Client: The target is a PIG-L family deacetylase from the Terrabacteria group: MSNRDDVVIEKWDSSKSGEGRVFAAVFAHSDDLAIFAGGTIMKLISEGYTGYFIKTTNDEMDSYDLSFAETIYRIAKETDDVVEYLKLNKLYSLDYKNHYLEHSQLTEIRHRLITLFRFLKVDTVITFDPWGHYEENPDHYITAHAVETASWTAGRQLDLPELKDMGLHPKFITRKYLVARGPQLVNRVVDISPVAAQKLECMKLHVTPMDNMYRTYLDLHPGAEITQDEFVESEFLQKADPVYGVDYVEKFHYIDETDSFSFMRNQQS

The starting nanobody, numbered sequentially, is: EVQLVESGGGVVQPGGSLRLSCVASRIIISIDMMAWYRQTPGNQRDWLATIIIGDDTNYADSVKGRFTVSRDNAKNTVYLQMNSLRPEDTALYYCRDVFDGYWGQGTLVTVSS

Backbone model:
Amino acid sequence: MSNRDDVVIEKWDSSKSGEGRVFAAVFAHSDDLAIFAGGTIMKLISEGYTGYFIKTTNDEMDSYDLSFAETIYRIAKETDDVVEYLKLNKLYSLDYKNHYLEHSQLTEIRHRLITLFRFLKVDTVITFDPWGHYEENPDHYITAHAVETASWTAGRQLDLPELKDMGLHPKFITRKYLVARGPQLVNRVVDISPVAAQKLECMKLHVTPMDNMYRTYLDLHPGAEITQDEFVESEFLQKADPVYGVDYVEKFHYIDETDSFSFMRNQQS
Amino acid sequence: EVQLVESGGGVVQPGGSLRLSCVASRIIISIDMMAWYRQTPGNQRDWLATIIIGDDTNYADSVKGRFTVSRDNAKNTVYLQMNSLRPEDTALYYCRDVFDGYWGQGTLVTVSS
Repeated sequence: MSNRDDVVIEKWDSSKSGEGRVFAAVFAHSDDLAIFAGGTIMKLISEGYTGYFIKTTNDEMDSYDLSFAETIYRIAKETDDVVEYLKLNKLYSLDYKNHYLEHSQLTEIRHRLITLFRFLKVDTVITFDPWGHYEENPDHYITAHAVETASWTAGRQLDLPELKDMGLHPKFITRKYLVARGPQLVNRVVDISPVAAQKLECMKLHVTPMDNMYRTYLDLHPGAEITQDEFVESEFLQKADPVYGVDYVEKFHYIDETDSFSFMRNQQS
Repeated sequence: EVQLVESGGGVVQPGGSLRLSCVASRIIISIDMMAWYRQTPGNQRDWLATIIIGDDTNYADSVKGRFTVSRDNAKNTVYLQMNSLRPEDTALYYCRDVFDGYWGQGTLVTVSS
């Protein structure tokens, strides 16, 4: 249960408060980005952020029945379309095997992330919450743990100090938007109502994984009369709880190290 | 055993060009973060260029605009294209695996008239 009294409602503003700031959206699979944070990404970019997508896996199992090679090929092209649609600056794929990220060395993933964070001068991350509950997908929770450590160590002088002689200098990552599929601490919601339609358009670019999820849904619900478009909308763009006073939100466990940092994290409210 | 093999060094006149290659062996996990260095007698190795994931590159001021690093993943090879060579570019050139820190044995470049 959260120790915080209030949930902050992050609304759109027309200022360019993000000028000079850089976010990395670090997720396991191509469609994770739009599903969990598509609206928030559009908001941050509208505020002047430069944004990057770092994808930890190769997506090879995220189709219903295509071969692994065809799945990788189609999803790569669909991901390029999404990167263009969201106005992200670049995609970096680490290409670990889909569904098997826990087989990889966590320190290897962390080191690649630290290198990218320093090269890109990232100050903000959007990723999975390592403290989320009931996460069954190892790609999600391994990504979350790698980013947790990498975002902490990216700013530290004695972590990978040899990178300095290559022009890759320490930089602290101070803002963190953390998402989970299941229960998590929620202390910030982002109003995505102004871009709800655009989020759905972005989701439709993920042709292969949306087909996979829809057909899986039909396997579990024989006789369902829902179309794929209706399924995607009902699953991924639900009306927000009226308590927030806005129509659509994306929910986060949010940390700002410049504002709320404490070594005793769970004791602050 | 031998993890990185540089080649392509040789003798060239000032203003000339050379392309160095660095072939990574099977024990290198990935060539997605690689660097080039050079060394003159009696001095430490100097960093020249780095290539990271996504083909992004960074260069030392002394070689920027003259040297270009690139990668061919299918051949597990990283290249250093050196143009407008000067006598002061004479050195033993090394590639380095950034992740695990392996070094090659080096390839000699001599720039003389």

Consultant: Every structure and binding change here is a computer prediction, not a lab measurement.

Client: True or false: S to M at position 30 with I to F at 53 weakens predicted binding.

Consultant: True, it's predicted to weaken. M30 finds no steady partner. F53 keeps the isoleucine's contacts with target Y92, R112 and L116 and adds L94, so the contacts don't explain the loss.

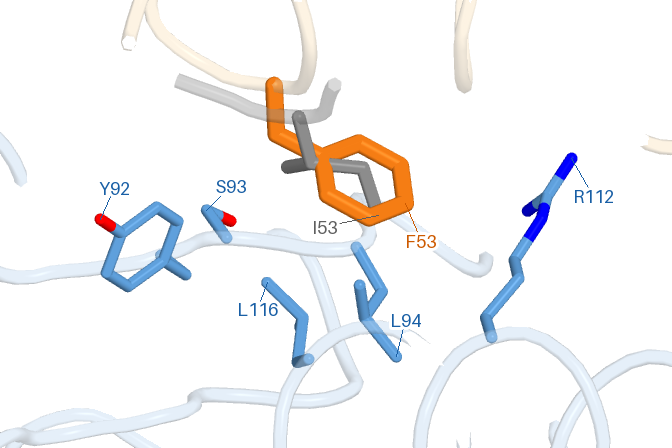
I to F at 53 beside target Y92, L94, R112 and L116, with the old side chain gray, the new orange and target residues blue. Dashes in these pictures mark polar contacts in a single prediction; the text goes by what most predictions agree on, which may be fewer bonds.

Client: What's the likely effect of T to P at 50, D to E at 56 and N to D at 58?

Consultant: Likely a large loss, with no reliable pose. Binder D56 had a salt bridge to target K90, and N58 a hydrogen bond to target M166's backbone. Both may suffer, or proline may distort the binder's strand.

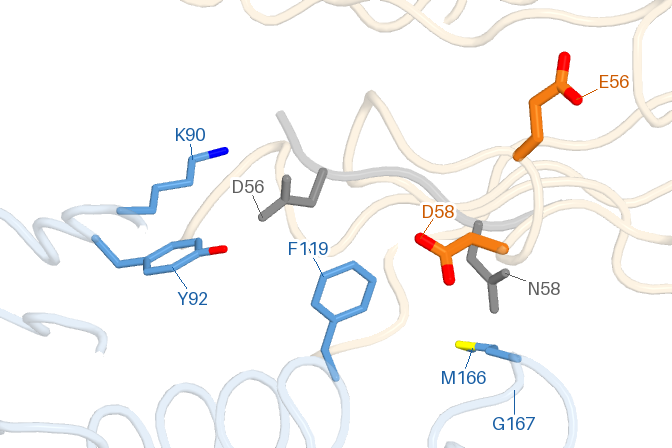
D to E at 56 and N to D at 58, overlaid on the earlier pose near target K90, Y92 and M166.

Client: Would M to L at 33 with F to Y at 99 improve our hit?

Consultant: Yes, a predicted improvement, and our new baseline. L33 keeps target T115 but leaves R112. F99 only rested against target E108 and H111, whereas Y99 hydrogen-bonds to T115 and H111's backbone. Its hydroxyl plausibly helps, though neither substitution appears alone.

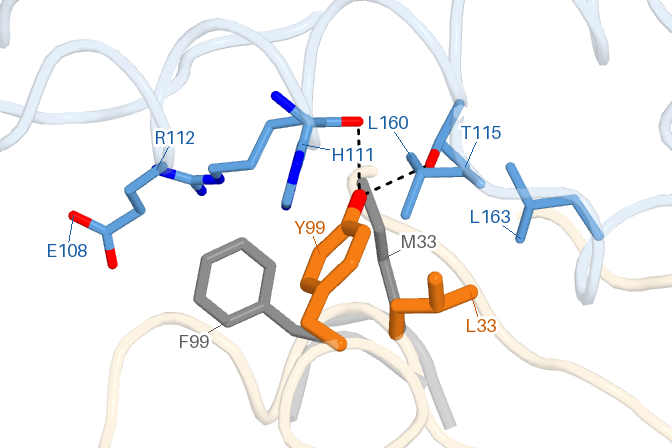
F to Y at 99 and M to L at 33 near target H111, R112 and T115.

Client: If we swap I to R at 31 and T to Y at 50, does the hold change?

Consultant: Yes, it's predicted to hold better, so both stay. I31 had no steady contact; R31 lies against target Y96 and pairs with E108. Y50 extends threonine's contact with target M166 to F119 and L168, a greasy patch suited to a ring.

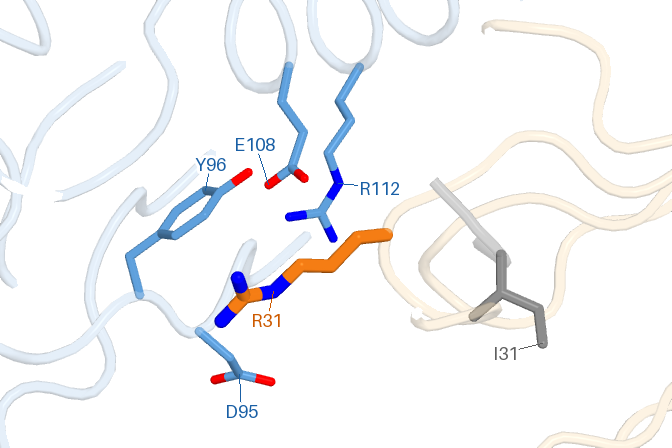
I to R at 31 near target Y96, E108 and R112, with the old binder overlaid on the new pose.

Client: Is weaker binding predicted for I to D at 28, Y to F at 50 and D to K at 100?

Consultant: No, better binding is predicted, and this becomes the baseline. Position 28 still has no steady partner, F50 covers the same patch, and K100 sits near target R112, an unhelpful like charge. Binder R31, however, gains hydrogen bonds to the backbone of target L94, D95 and R112, so the benefit may be indirect.

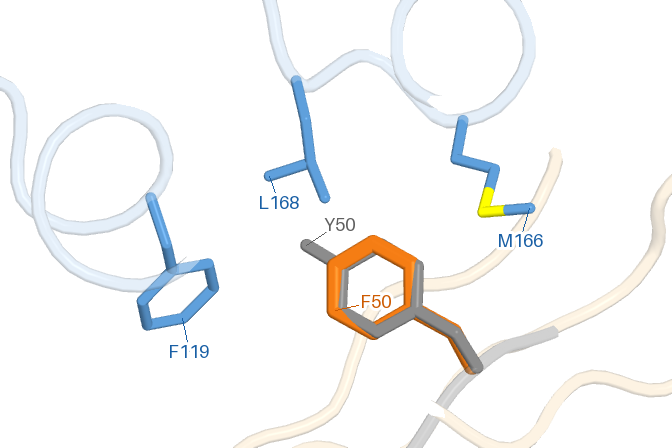
Y to F at 50 against target F119, M166 and L168.

Client: True or false: R to T at 31, I to G at 52 and D to Q at 56 lower predicted affinity.

Consultant: True, sharply. T31 bonds to target R112 but gives up the L94–Y96 loop. G52 abandons target T115 and F119, and neutral Q56 loses the salt bridge to target K90. Any of these could matter.

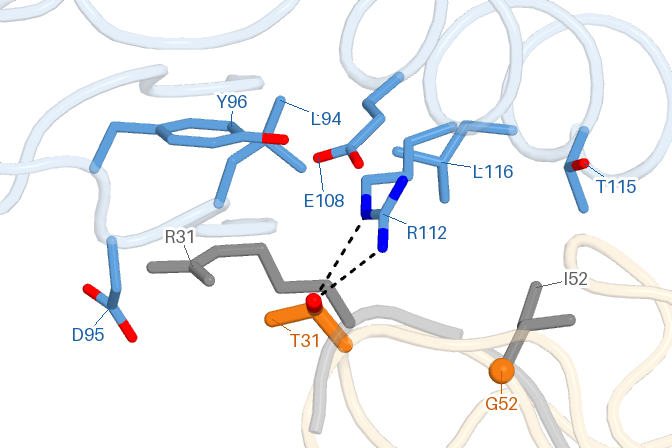
R to T at 31 and I to G at 52 near target L94, D95, Y96 and T115.

Client: What should we expect from F to T at 50 with V to P at 98?

Consultant: Likely a large loss. Both still touch target M166, but T50 no longer reaches F119 or L168. Proline may also constrain the binder's CDR3 loop.

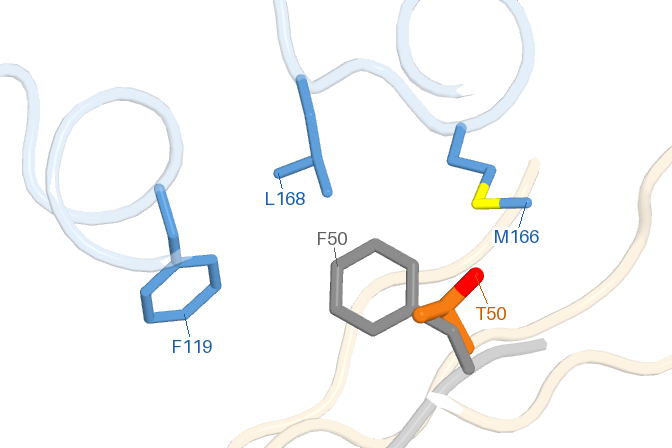
F to T at 50 beside target F119, M166 and L168.

Client: Would L to Y at 33 with T to I at 57 improve on the baseline?

Consultant: No, a major predicted setback. Position 57 only grazes target F119 either way. Y33 trades target M166 for R112 and T115, while binder I52, I53 and Y99 lose contacts, suggesting the ring crowds its neighbors.

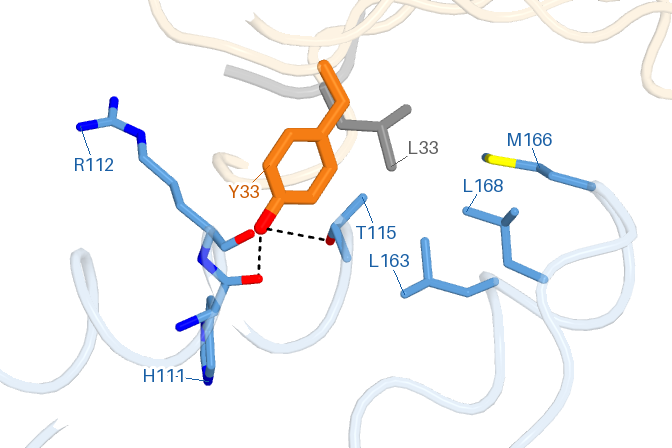
L to Y at 33 among target R112, T115 and M166.

Client: With A to V at 35, F to M at 50 and I to T at 52, does the grip differ?

Consultant: Yes, it's predicted to loosen greatly. V35 gains contact with target M166 and M50 keeps the ring's partners, but T52 loses target T115. A smaller, polar residue probably fills that space poorly.

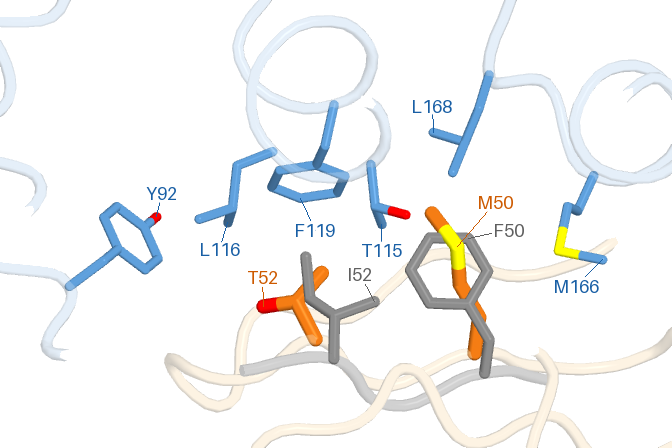
F to M at 50 and I to T at 52 near target T115, F119 and M166.

Client: Is weaker binding expected from R to K at 31 with Y to W at 99?

Consultant: Yes, weaker binding is predicted. K31 touches target L94 and D95 without arginine's backbone hydrogen bonds, so charge alone seems insufficient. W99 still bonds to target T115, but not to H111.

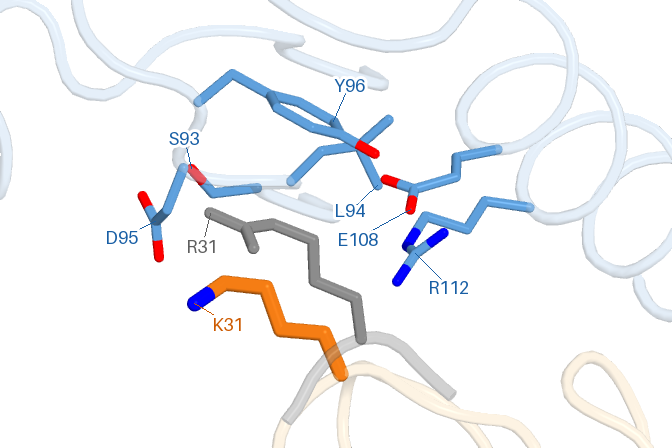
R to K at 31 beside target L94, D95 and Y96.

Client: True or false: D to K at 32 with I to G at 52 reduces predicted binding.

Consultant: True, and by a lot. Position 32 exchanges a salt bridge to target R112 for one to E108, while nothing replaces I52 against target T115 and F119. Both steps with glycine there fare badly, suggesting that bulk matters.

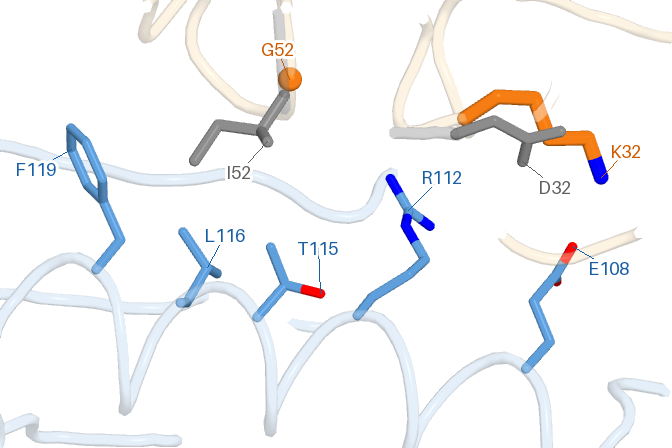
I to G at 52 and D to K at 32 near target E108, R112, T115 and F119.

Client: What's the likely effect of I to T at 53 with V to I at 98?

Consultant: Likely no real change, so the baseline stays. T53 keeps target Y92, drops L94 and now hydrogen-bonds to R112. I98 adds target E162 alongside M166. Both positions may be tolerant, or the effects may cancel.

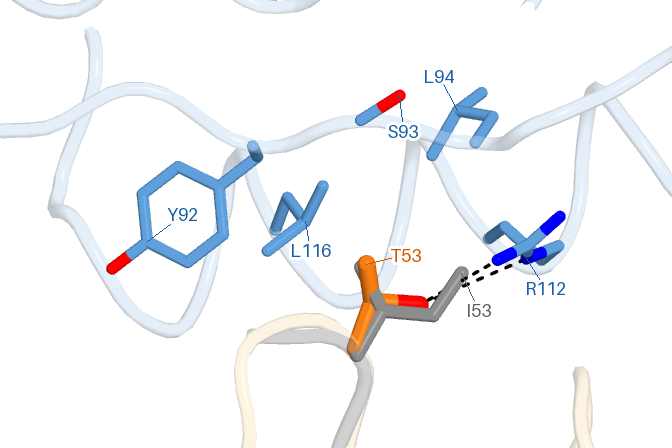
I to T at 53 near target Y92, L94 and R112.

Client: Would R to F at 31, L to M at 33 and D to S at 56 be an improvement?

Consultant: No, a predicted setback. M33 adds target L163, but F31's ring cannot donate arginine's hydrogen bonds to target L94 and D95. S56 still bonds to target Y92, yet has no charge to pair with K90.

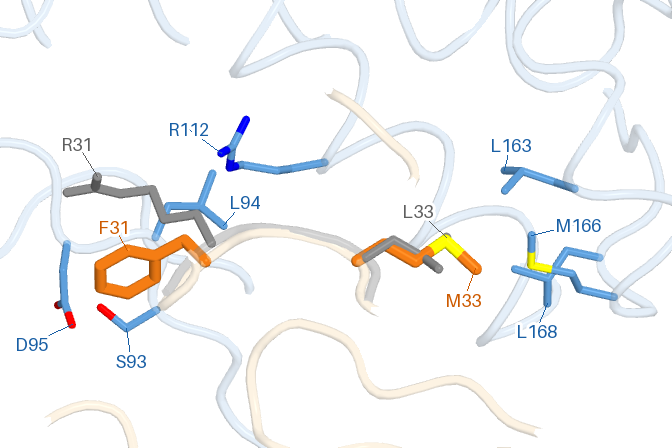
R to F at 31 and L to M at 33 near target L94, D95, L163 and M166.

Client: If we swap F to T at 50, I to G at 53 and Y to W at 99, does it hold differently?

Consultant: Yes, it's predicted to lose hold. T50 gives up target F119 and L168, and G53 merely brushes Y92. W99 reaches target L160 but loses the H111 backbone bond. The contacts don't explain why this loss is milder than the earlier one involving T50.

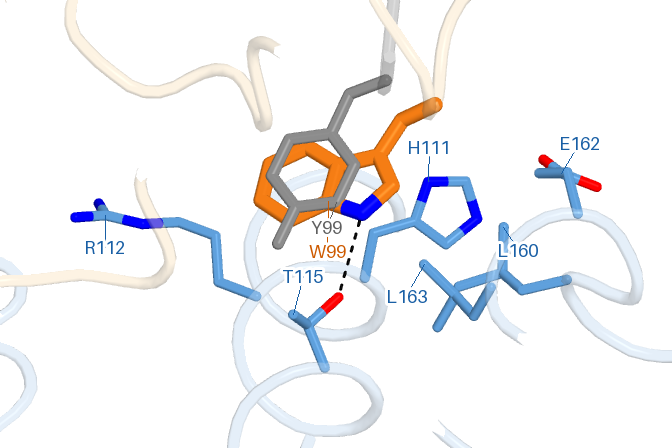
Y to W at 99 near target H111, R112, T115 and L160.

Client: Is weaker binding predicted for R to Y at 31, D to W at 56 and R to Y at 96?

Consultant: Yes, much weaker binding is predicted. The binder's new Y96 bonds to target E162, and Y31 to D95. But arginine's backbone bonds to target L94 and D95 go, and W56 touches target K90 without a salt bridge. Added bulk apparently doesn't compensate.

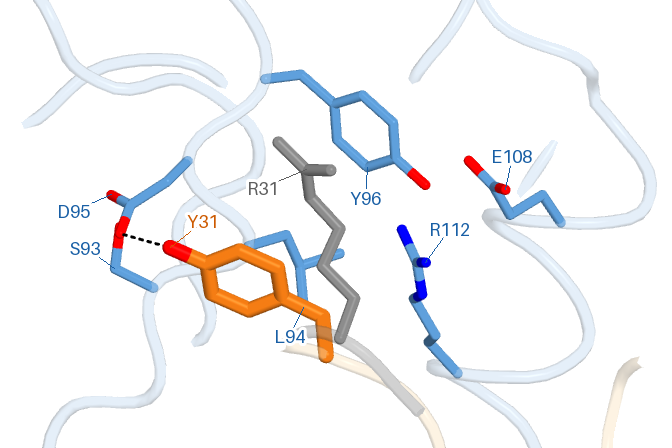
R to Y at 31 near target L94, D95 and R112.

Client: True or false: L to S at 33 with A to Q at 35 is predicted to bind less tightly.

Consultant: True, it's predicted to bind far less tightly. S33 leaves target M166 and only skims T115. Q35 meets M166 instead, perhaps a poor spot for a polar amide. Binder R31 also loses its backbone bonds to the target.

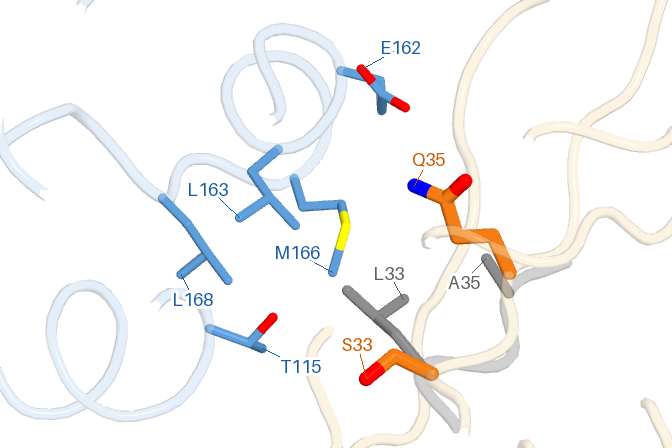
L to S at 33 and A to Q at 35 near target T115 and M166.

Client: Which design comes out best?

Consultant: The baseline from step five, predicted to bind far better than the start, with a confidently modelled interface. It carries D28, R31, L33, F50, Y99 and K100: EVQLVESGGGVVQPGGSLRLSCVASRIDISRDLMAWYRQTPGNQRDWLAFIIIGDDTNYADSVKGRFTVSRDNAKNTVYLQMNSLRPEDTALYYCRDVYKGYWGQGTLVTVSS

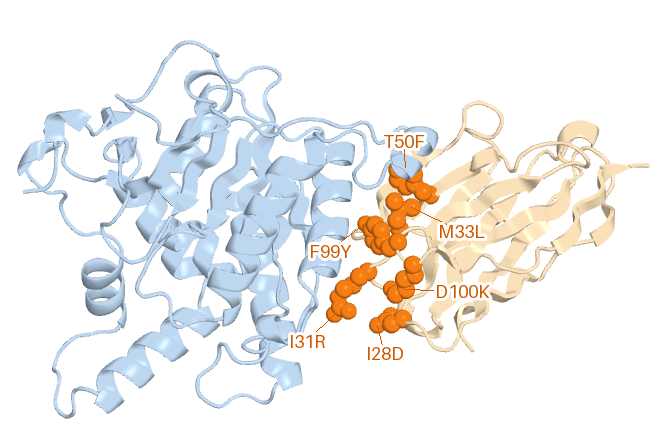
The final complex, target pale blue and binder pale orange, with side chains changed from the start as orange spheres.

Client: What does this target want from a binder?

Consultant: The predictions favor hydrophobic cover over target T115, F119, M166 and L168, from an aromatic at binder position 50, isoleucine at 52 and leucine at 33. Around that, they favor specific polar partners: arginine at 31 for the target's L94–D95 backbone, aspartate at 56 for K90 and Y92, and tyrosine at 99 for H111 and T115. Positions 53 and 98 seem to have some latitude.

They disfavor shrinking 50 or 52, tyrosine or serine at 33, replacing R31 or D56, and proline at 50 or 98. Every step combines substitutions, so each single-position preference remains an inference.